User: The target is the VirK protein from Legionella: MNNRLVKSAVLSLLLVYSALGFTDTHRDSVSKEEVNGTFLMHFPAPHNDMANELTVRALGGGKINVSFKLVYPYVVNGELQANSGELSGVASIKGDTAIYSSSEYGQCTITITFVKPGVLSVKQEGTDADCGFGHNVYADGTYYKK

The starting minibinder is: MVIVRLDDGTVVRFDPDNPAERAAVELLRRGLPSPEEIRAIVEALRQSRFAPSRAELERFVAYLERGRPPQIIER

Reply: All structures and binding effects discussed here are computed, and only experiments could confirm them.

User: What does Ala51Arg/Ala55Pro do to the binder?

Reply: The variant is predicted to bind far worse. In the starting design, our first reference, loop residue Ala51 makes a backbone-to-backbone hydrogen bond with the target's His135, while Ala55 in the third helix grazes the target's Glu86. The variant has no reliable placement, and neither swap can be singled out.

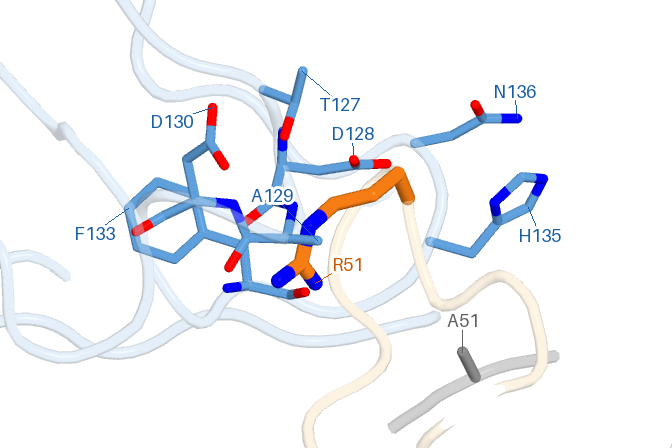
Ala51Arg overlaid on the reference pose near target Asp128 and His135, with the old side chain gray, the new one orange and target residues blue. These views use one predicted model apiece and draw its polar contacts as dashes; the text goes by what most predictions agree on, which may be fewer bonds.

User: What about Arg54Met/Arg75Ile?

Reply: The predicted effect is strongly negative. Arg54, in the third helix, rests against the target's Tyr105 and Gly132 and hydrogen bonds to Gly132, backbone to backbone. Arg75, ending the third strand, only brushes the target's Asn77. With both replaced, the binding geometry is too uncertain to read new contacts.

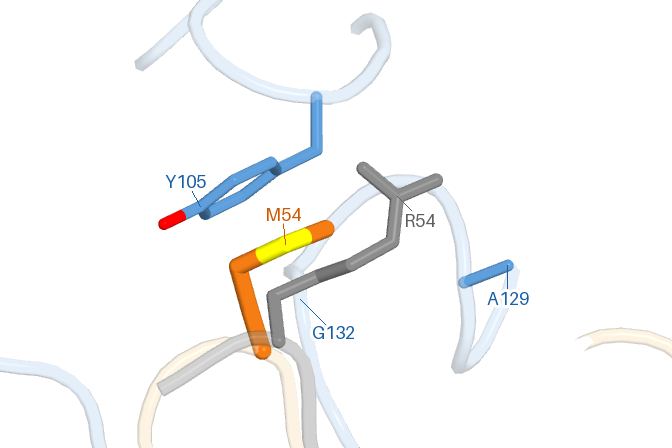
Arg54Met overlaid on the reference pose beside target Tyr105, Ala129 and Gly132.

User: And Arg54Leu alone?

Reply: It is predicted to be highly deleterious, with no dependable pose. Leucine could in principle keep the backbone bond to Gly132, so the loss may involve its branched shape or missing charge.

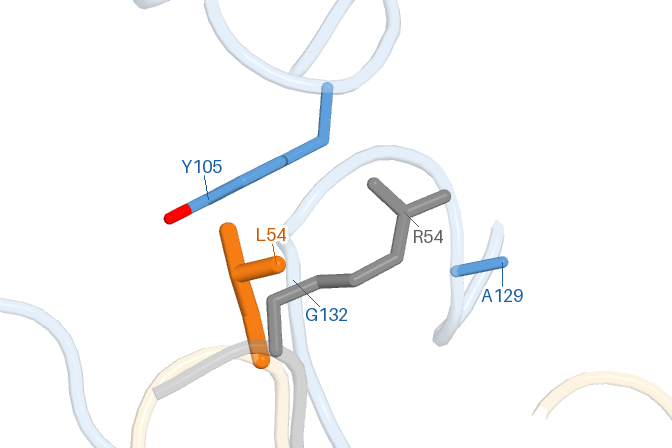
Arg54Leu overlaid on the reference pose near target Tyr105 and Gly132.

User: How does Ala55Pro/Arg75Ile fare?

Reply: The modelled interaction gets stronger, making this the new reference. Pro55 packs against the target's Glu86, which alanine hardly reached. Ile75 lies against the target's Glu79 and hydrogen bonds through its backbone to Asn77. Proline can steady the start of a helix and isoleucine suits strands, so either or both may help.

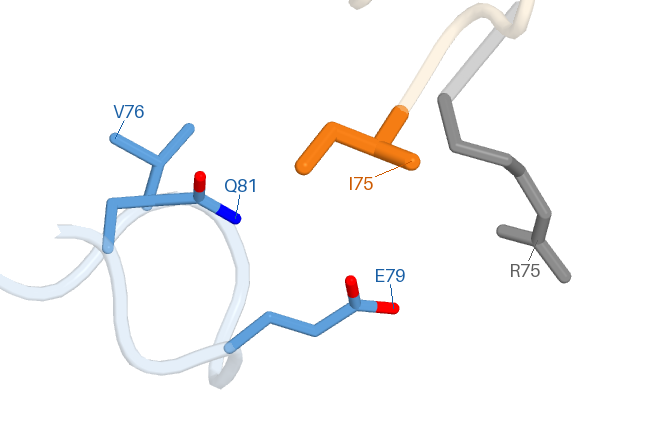
Arg75Ile with target Val76, Glu79 and Gln81.

User: What happens with Arg13Glu/Arg54His?

Reply: Predicted binding is much worse, and the binder finds no clear placement. In the reference, Arg13 on the second strand hydrogen bonds to the target's Gln81 and the backbone of Ala82. Glutamate is shorter and a poor hydrogen bond donor, but histidine also alters the side chain facing Tyr105, so the cause is unresolved.

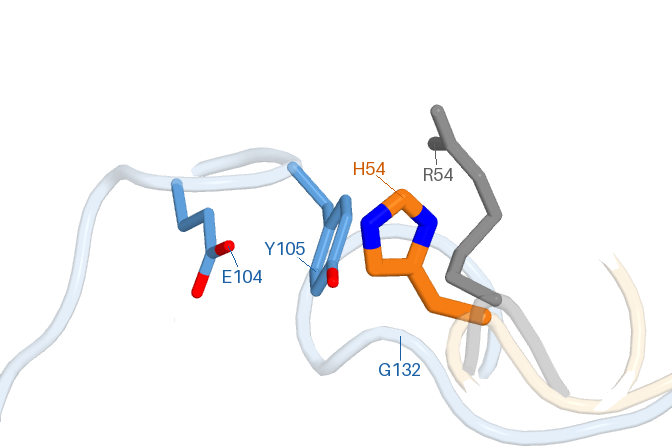
Arg54His overlaid on the reference pose near target Glu104, Tyr105 and Gly132.

User: What does Ala51Arg do by itself?

Reply: Its predicted effect is sharply negative. Alanine's bond to His135 uses only backbone atoms, yet no trustworthy pose emerges with arginine. A long, charged side chain may be hard to accommodate among this reference's neighboring residues.

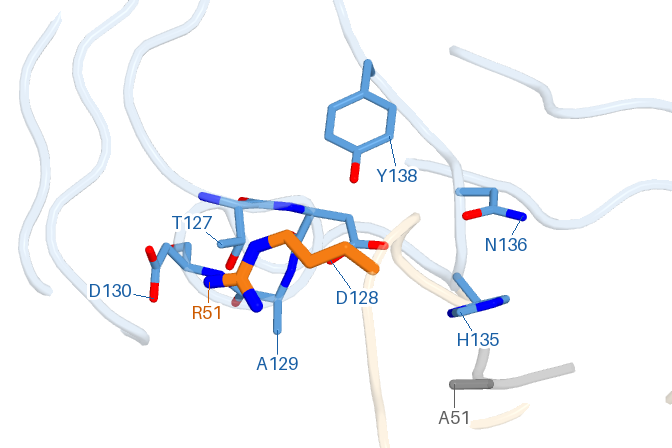
Ala51Arg overlaid on the reference pose near target Asp128, His135 and Tyr138.

User: And Arg54Met by itself?

Reply: This variant is predicted to bind far worse. Methionine is long and flexible like arginine and might be expected to cover Tyr105 and Gly132, but its placement is too uncertain to show why it fares poorly.

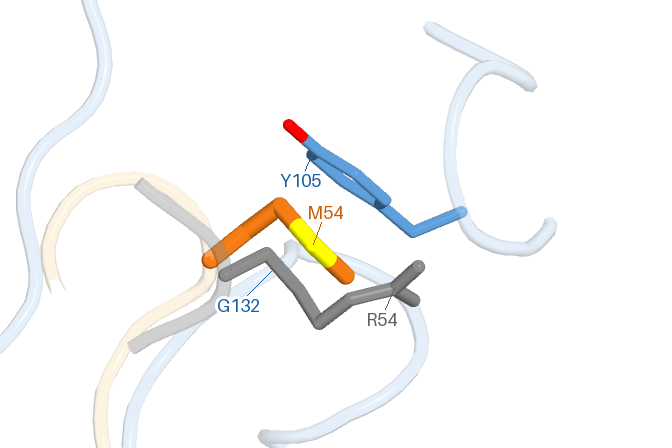
Arg54Met overlaid on the reference pose beside target Tyr105 and Gly132.

User: What about Arg49Pro/Pro55Ala?

Reply: The modelled interaction gets weaker. Loop residue 49 goes from skimming the target's Asn83 and His135 to making a backbone hydrogen bond with Asn83. Ala55 still packs against Glu86, and the binder's Ser53 gains a hydrogen bond to it. These contacts don't explain the decline, though moving a rigid proline might change the backbone's preferred shape.

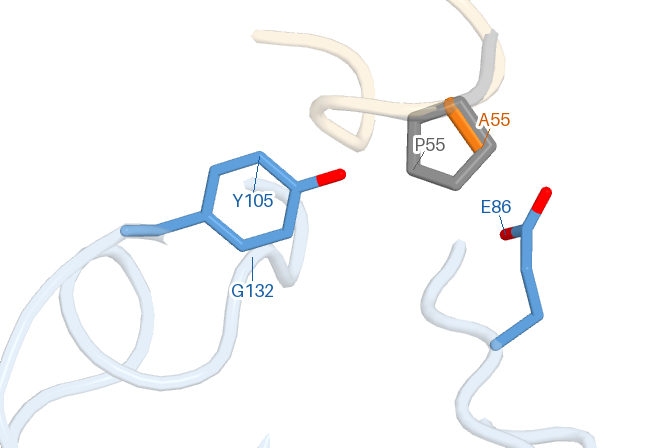
Pro55Ala with target Glu86, Tyr105 and Gly132.

User: How about Phe50Thr/Ile75Val?

Reply: The pair is predicted to be deleterious. The loop's Phe50 packs against the target's Tyr74, whereas threonine only grazes Tyr74, Asn83 and His135. Val75 loses the hydrogen bond to Asn77 and scarcely reaches Glu79. The binder's Met1 also loses its packing with Tyr74, although Arg49 gains a backbone bond to Asn83. Both new side chains are smaller, so reduced packing is a plausible cause.

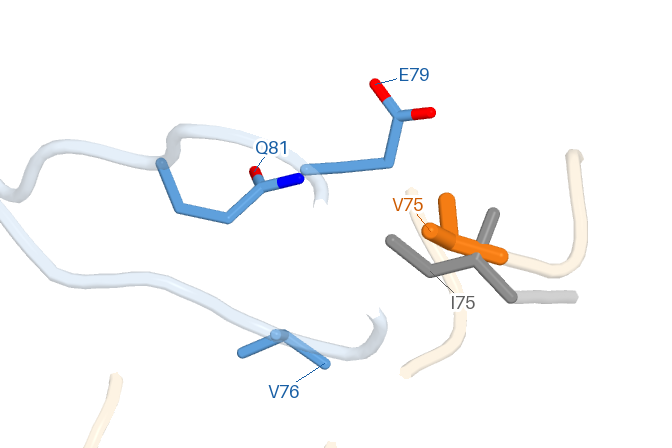
Ile75Val with target Val76, Glu79 and Gln81.

User: What does Pro69Gly do?

Reply: It is predicted to be beneficial and joins Pro55 and Ile75 in the reference. Neither residue at this loop position makes lasting contact with the target, so contacts offer no explanation. Glycine's flexibility may let the following strand settle more comfortably.

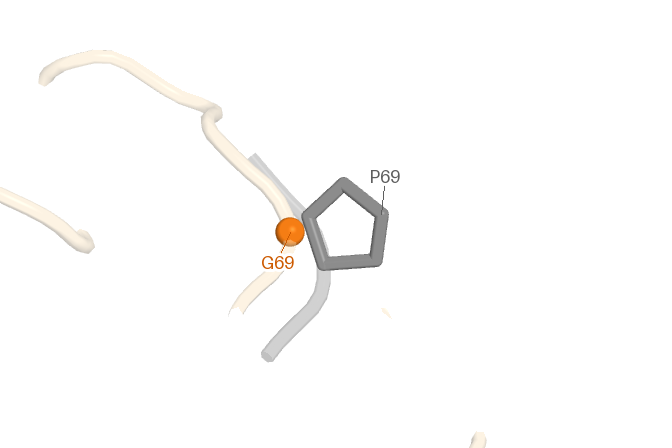
Pro69Gly, with no target residue close enough to draw.

User: With Gly69 in place, how does Ala51Arg fare?

Reply: It is again predicted to bind much worse. The reference has its backbone bond to His135, while the variant has no credible pose, so Gly69 is not enough to make the swap tolerable.

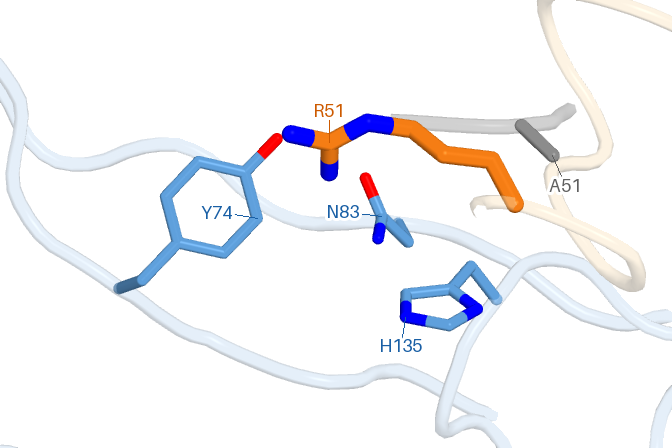
Ala51Arg overlaid on the reference pose near target Tyr74, Asn83 and His135.

User: And Phe50Gln/Arg54Gln?

Reply: The modelled interaction gets far weaker, with no well-defined placement. Polar glutamines replace both the aromatic ring against Tyr74 and the long side chain against Tyr105 and Gly132. Poorer packing at either site could be responsible.

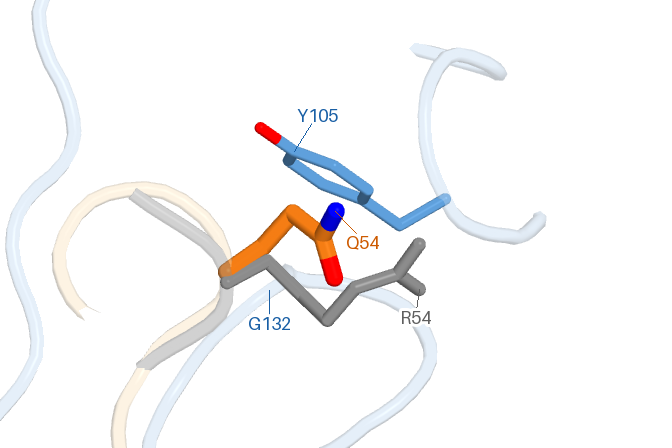
Arg54Gln overlaid on the reference pose beside target Tyr105 and Gly132.

User: What about Arg54Met on the current reference?

Reply: The predicted effect is strongly negative. The binder adopts a different pose, in which Met54 has no persistent contact with the target. Arginine's packing and its backbone bond to Gly132 are both gone.

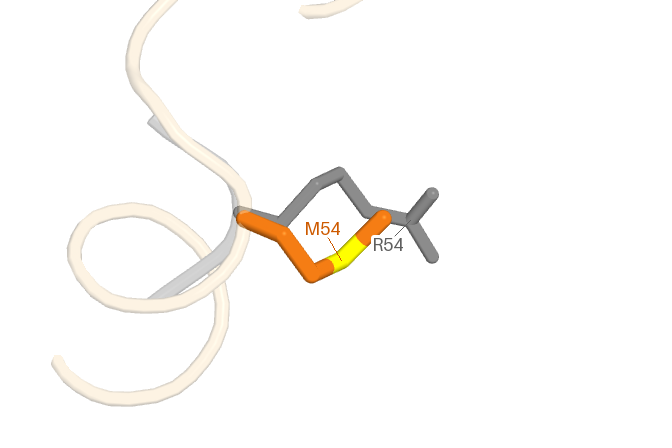
Arg54Met with the old binder overlaid on the new pose and no target residue close enough to draw.

User: And Ala51Arg/Arg54Met?

Reply: This variant is predicted to bind better and becomes the reference. Arg51 keeps the backbone bond to His135, packs against that residue, and adds a salt bridge to the target's Asp128 and a hydrogen bond to the backbone of Phe133. Met54 preserves the packing with Tyr105 and Gly132 and the backbone bond to Gly132.

Each swap alone is predicted to be very harmful on the same reference, so the gain belongs to the pair. Perhaps this region favors a single positive charge: arginines at both positions may crowd or repel each other, while having neither may leave it poorly anchored.

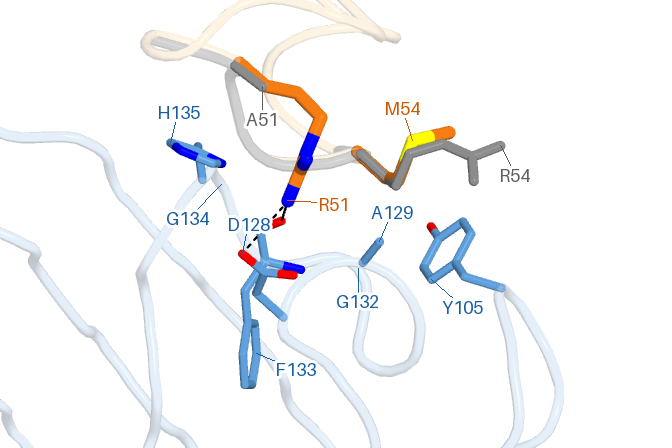
Ala51Arg/Arg54Met with target Tyr105, Asp128, Gly132, Phe133 and His135.

User: What does Phe60Leu do?

Reply: It is predicted to be severely deleterious, leaving no reliable pose. Phe60, in the third helix, has no sustained contact with the target, so the interface doesn't explain this. Its ring may support the binder's own fold.

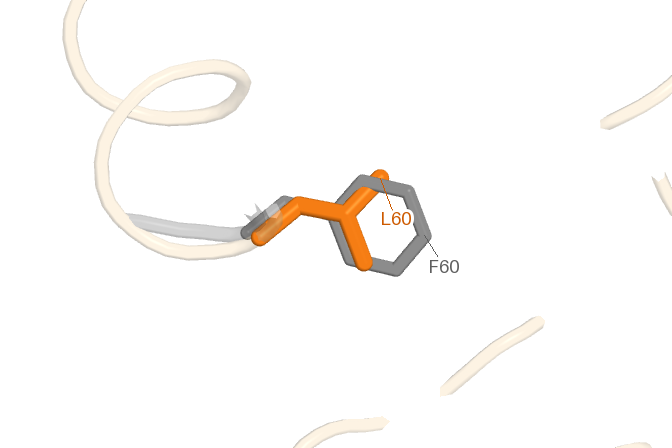
Phe60Leu overlaid on the reference pose, with no target residue close enough to draw.

User: How about Arg13Glu/Met54Asp?

Reply: Predicted binding is far worse, and the placement is uncertain. Glutamate is ill suited to replace Arg13's bonds to Gln81 and Ala82, and short, charged aspartate is an unlikely substitute for methionine against Tyr105. Two new negative charges may also be unwelcome on a surface bearing Glu86 and Asp128, though the swaps' effects can't be separated.

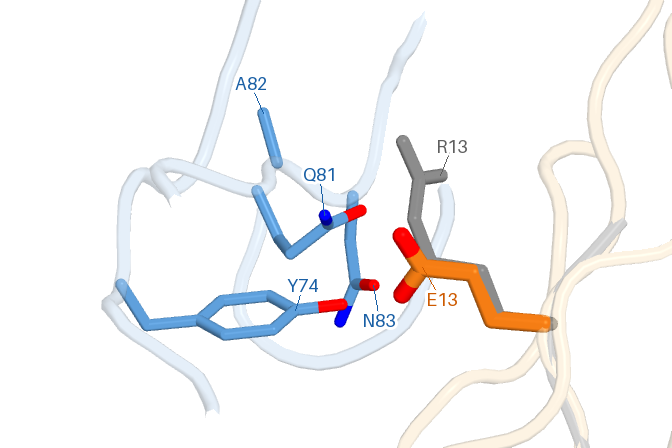
Arg13Glu overlaid on the reference pose near target Tyr74, Gln81, Ala82 and Asn83.

User: Which design is best overall, and what does this target want?

Reply: The best carries Ala51Arg/Arg54Met/Ala55Pro/Pro69Gly/Arg75Ile. It is predicted to bind far better than the start, with a confidently modelled interface.

Its sequence is: MVIVRLDDGTVVRFDPDNPAERAAVELLRRGLPSPEEIRAIVEALRQSRFRPSMPELERFVAYLERGRGPQIIEI

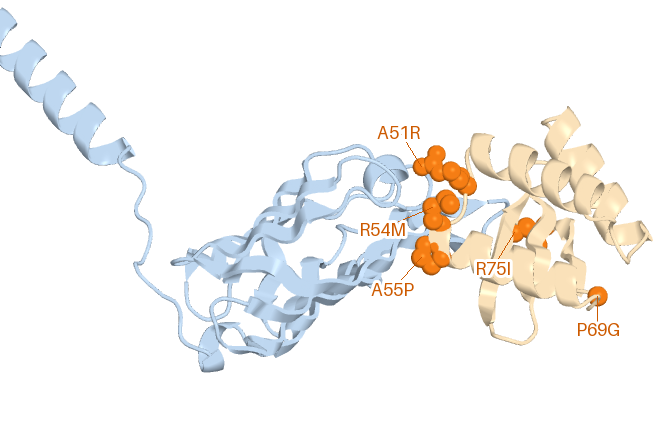
The whole final complex, with the target pale blue, the binder pale orange and side chains that differ from the start as orange spheres.

The predictions favor arginine at binder position 51, reaching the target's Asp128, Phe133 and His135, together with methionine at 54 against Tyr105 and Gly132. Both also hold the target's loop through backbone hydrogen bonds, with the binder's Ser53 resting on Phe133.

Along the target's strands, the favored design places large nonpolar side chains: Met1 against Tyr74, Val76 and Gln81, Phe50 against Tyr74, and Ile75 against Val76, with its backbone bonded to Asn77. The binder's Arg13 hydrogen bonds to Gln81 and Ala82, and Arg49's backbone to Asn83. The target's Glu86 takes packing from Pro55 and a salt bridge from Arg59. Away from the interface, the predictions favor Phe60 and Gly69.

They disfavor introducing Arg51 or Met54 without the other, and leucine at 54 (tried only with Ala51) or at 60. Acidic residues at 13 and 54, histidine or glutamine at 54, smaller side chains at 50 and 75, and moving the proline from 55 to 49 also look worth avoiding, though that evidence comes only from paired swaps.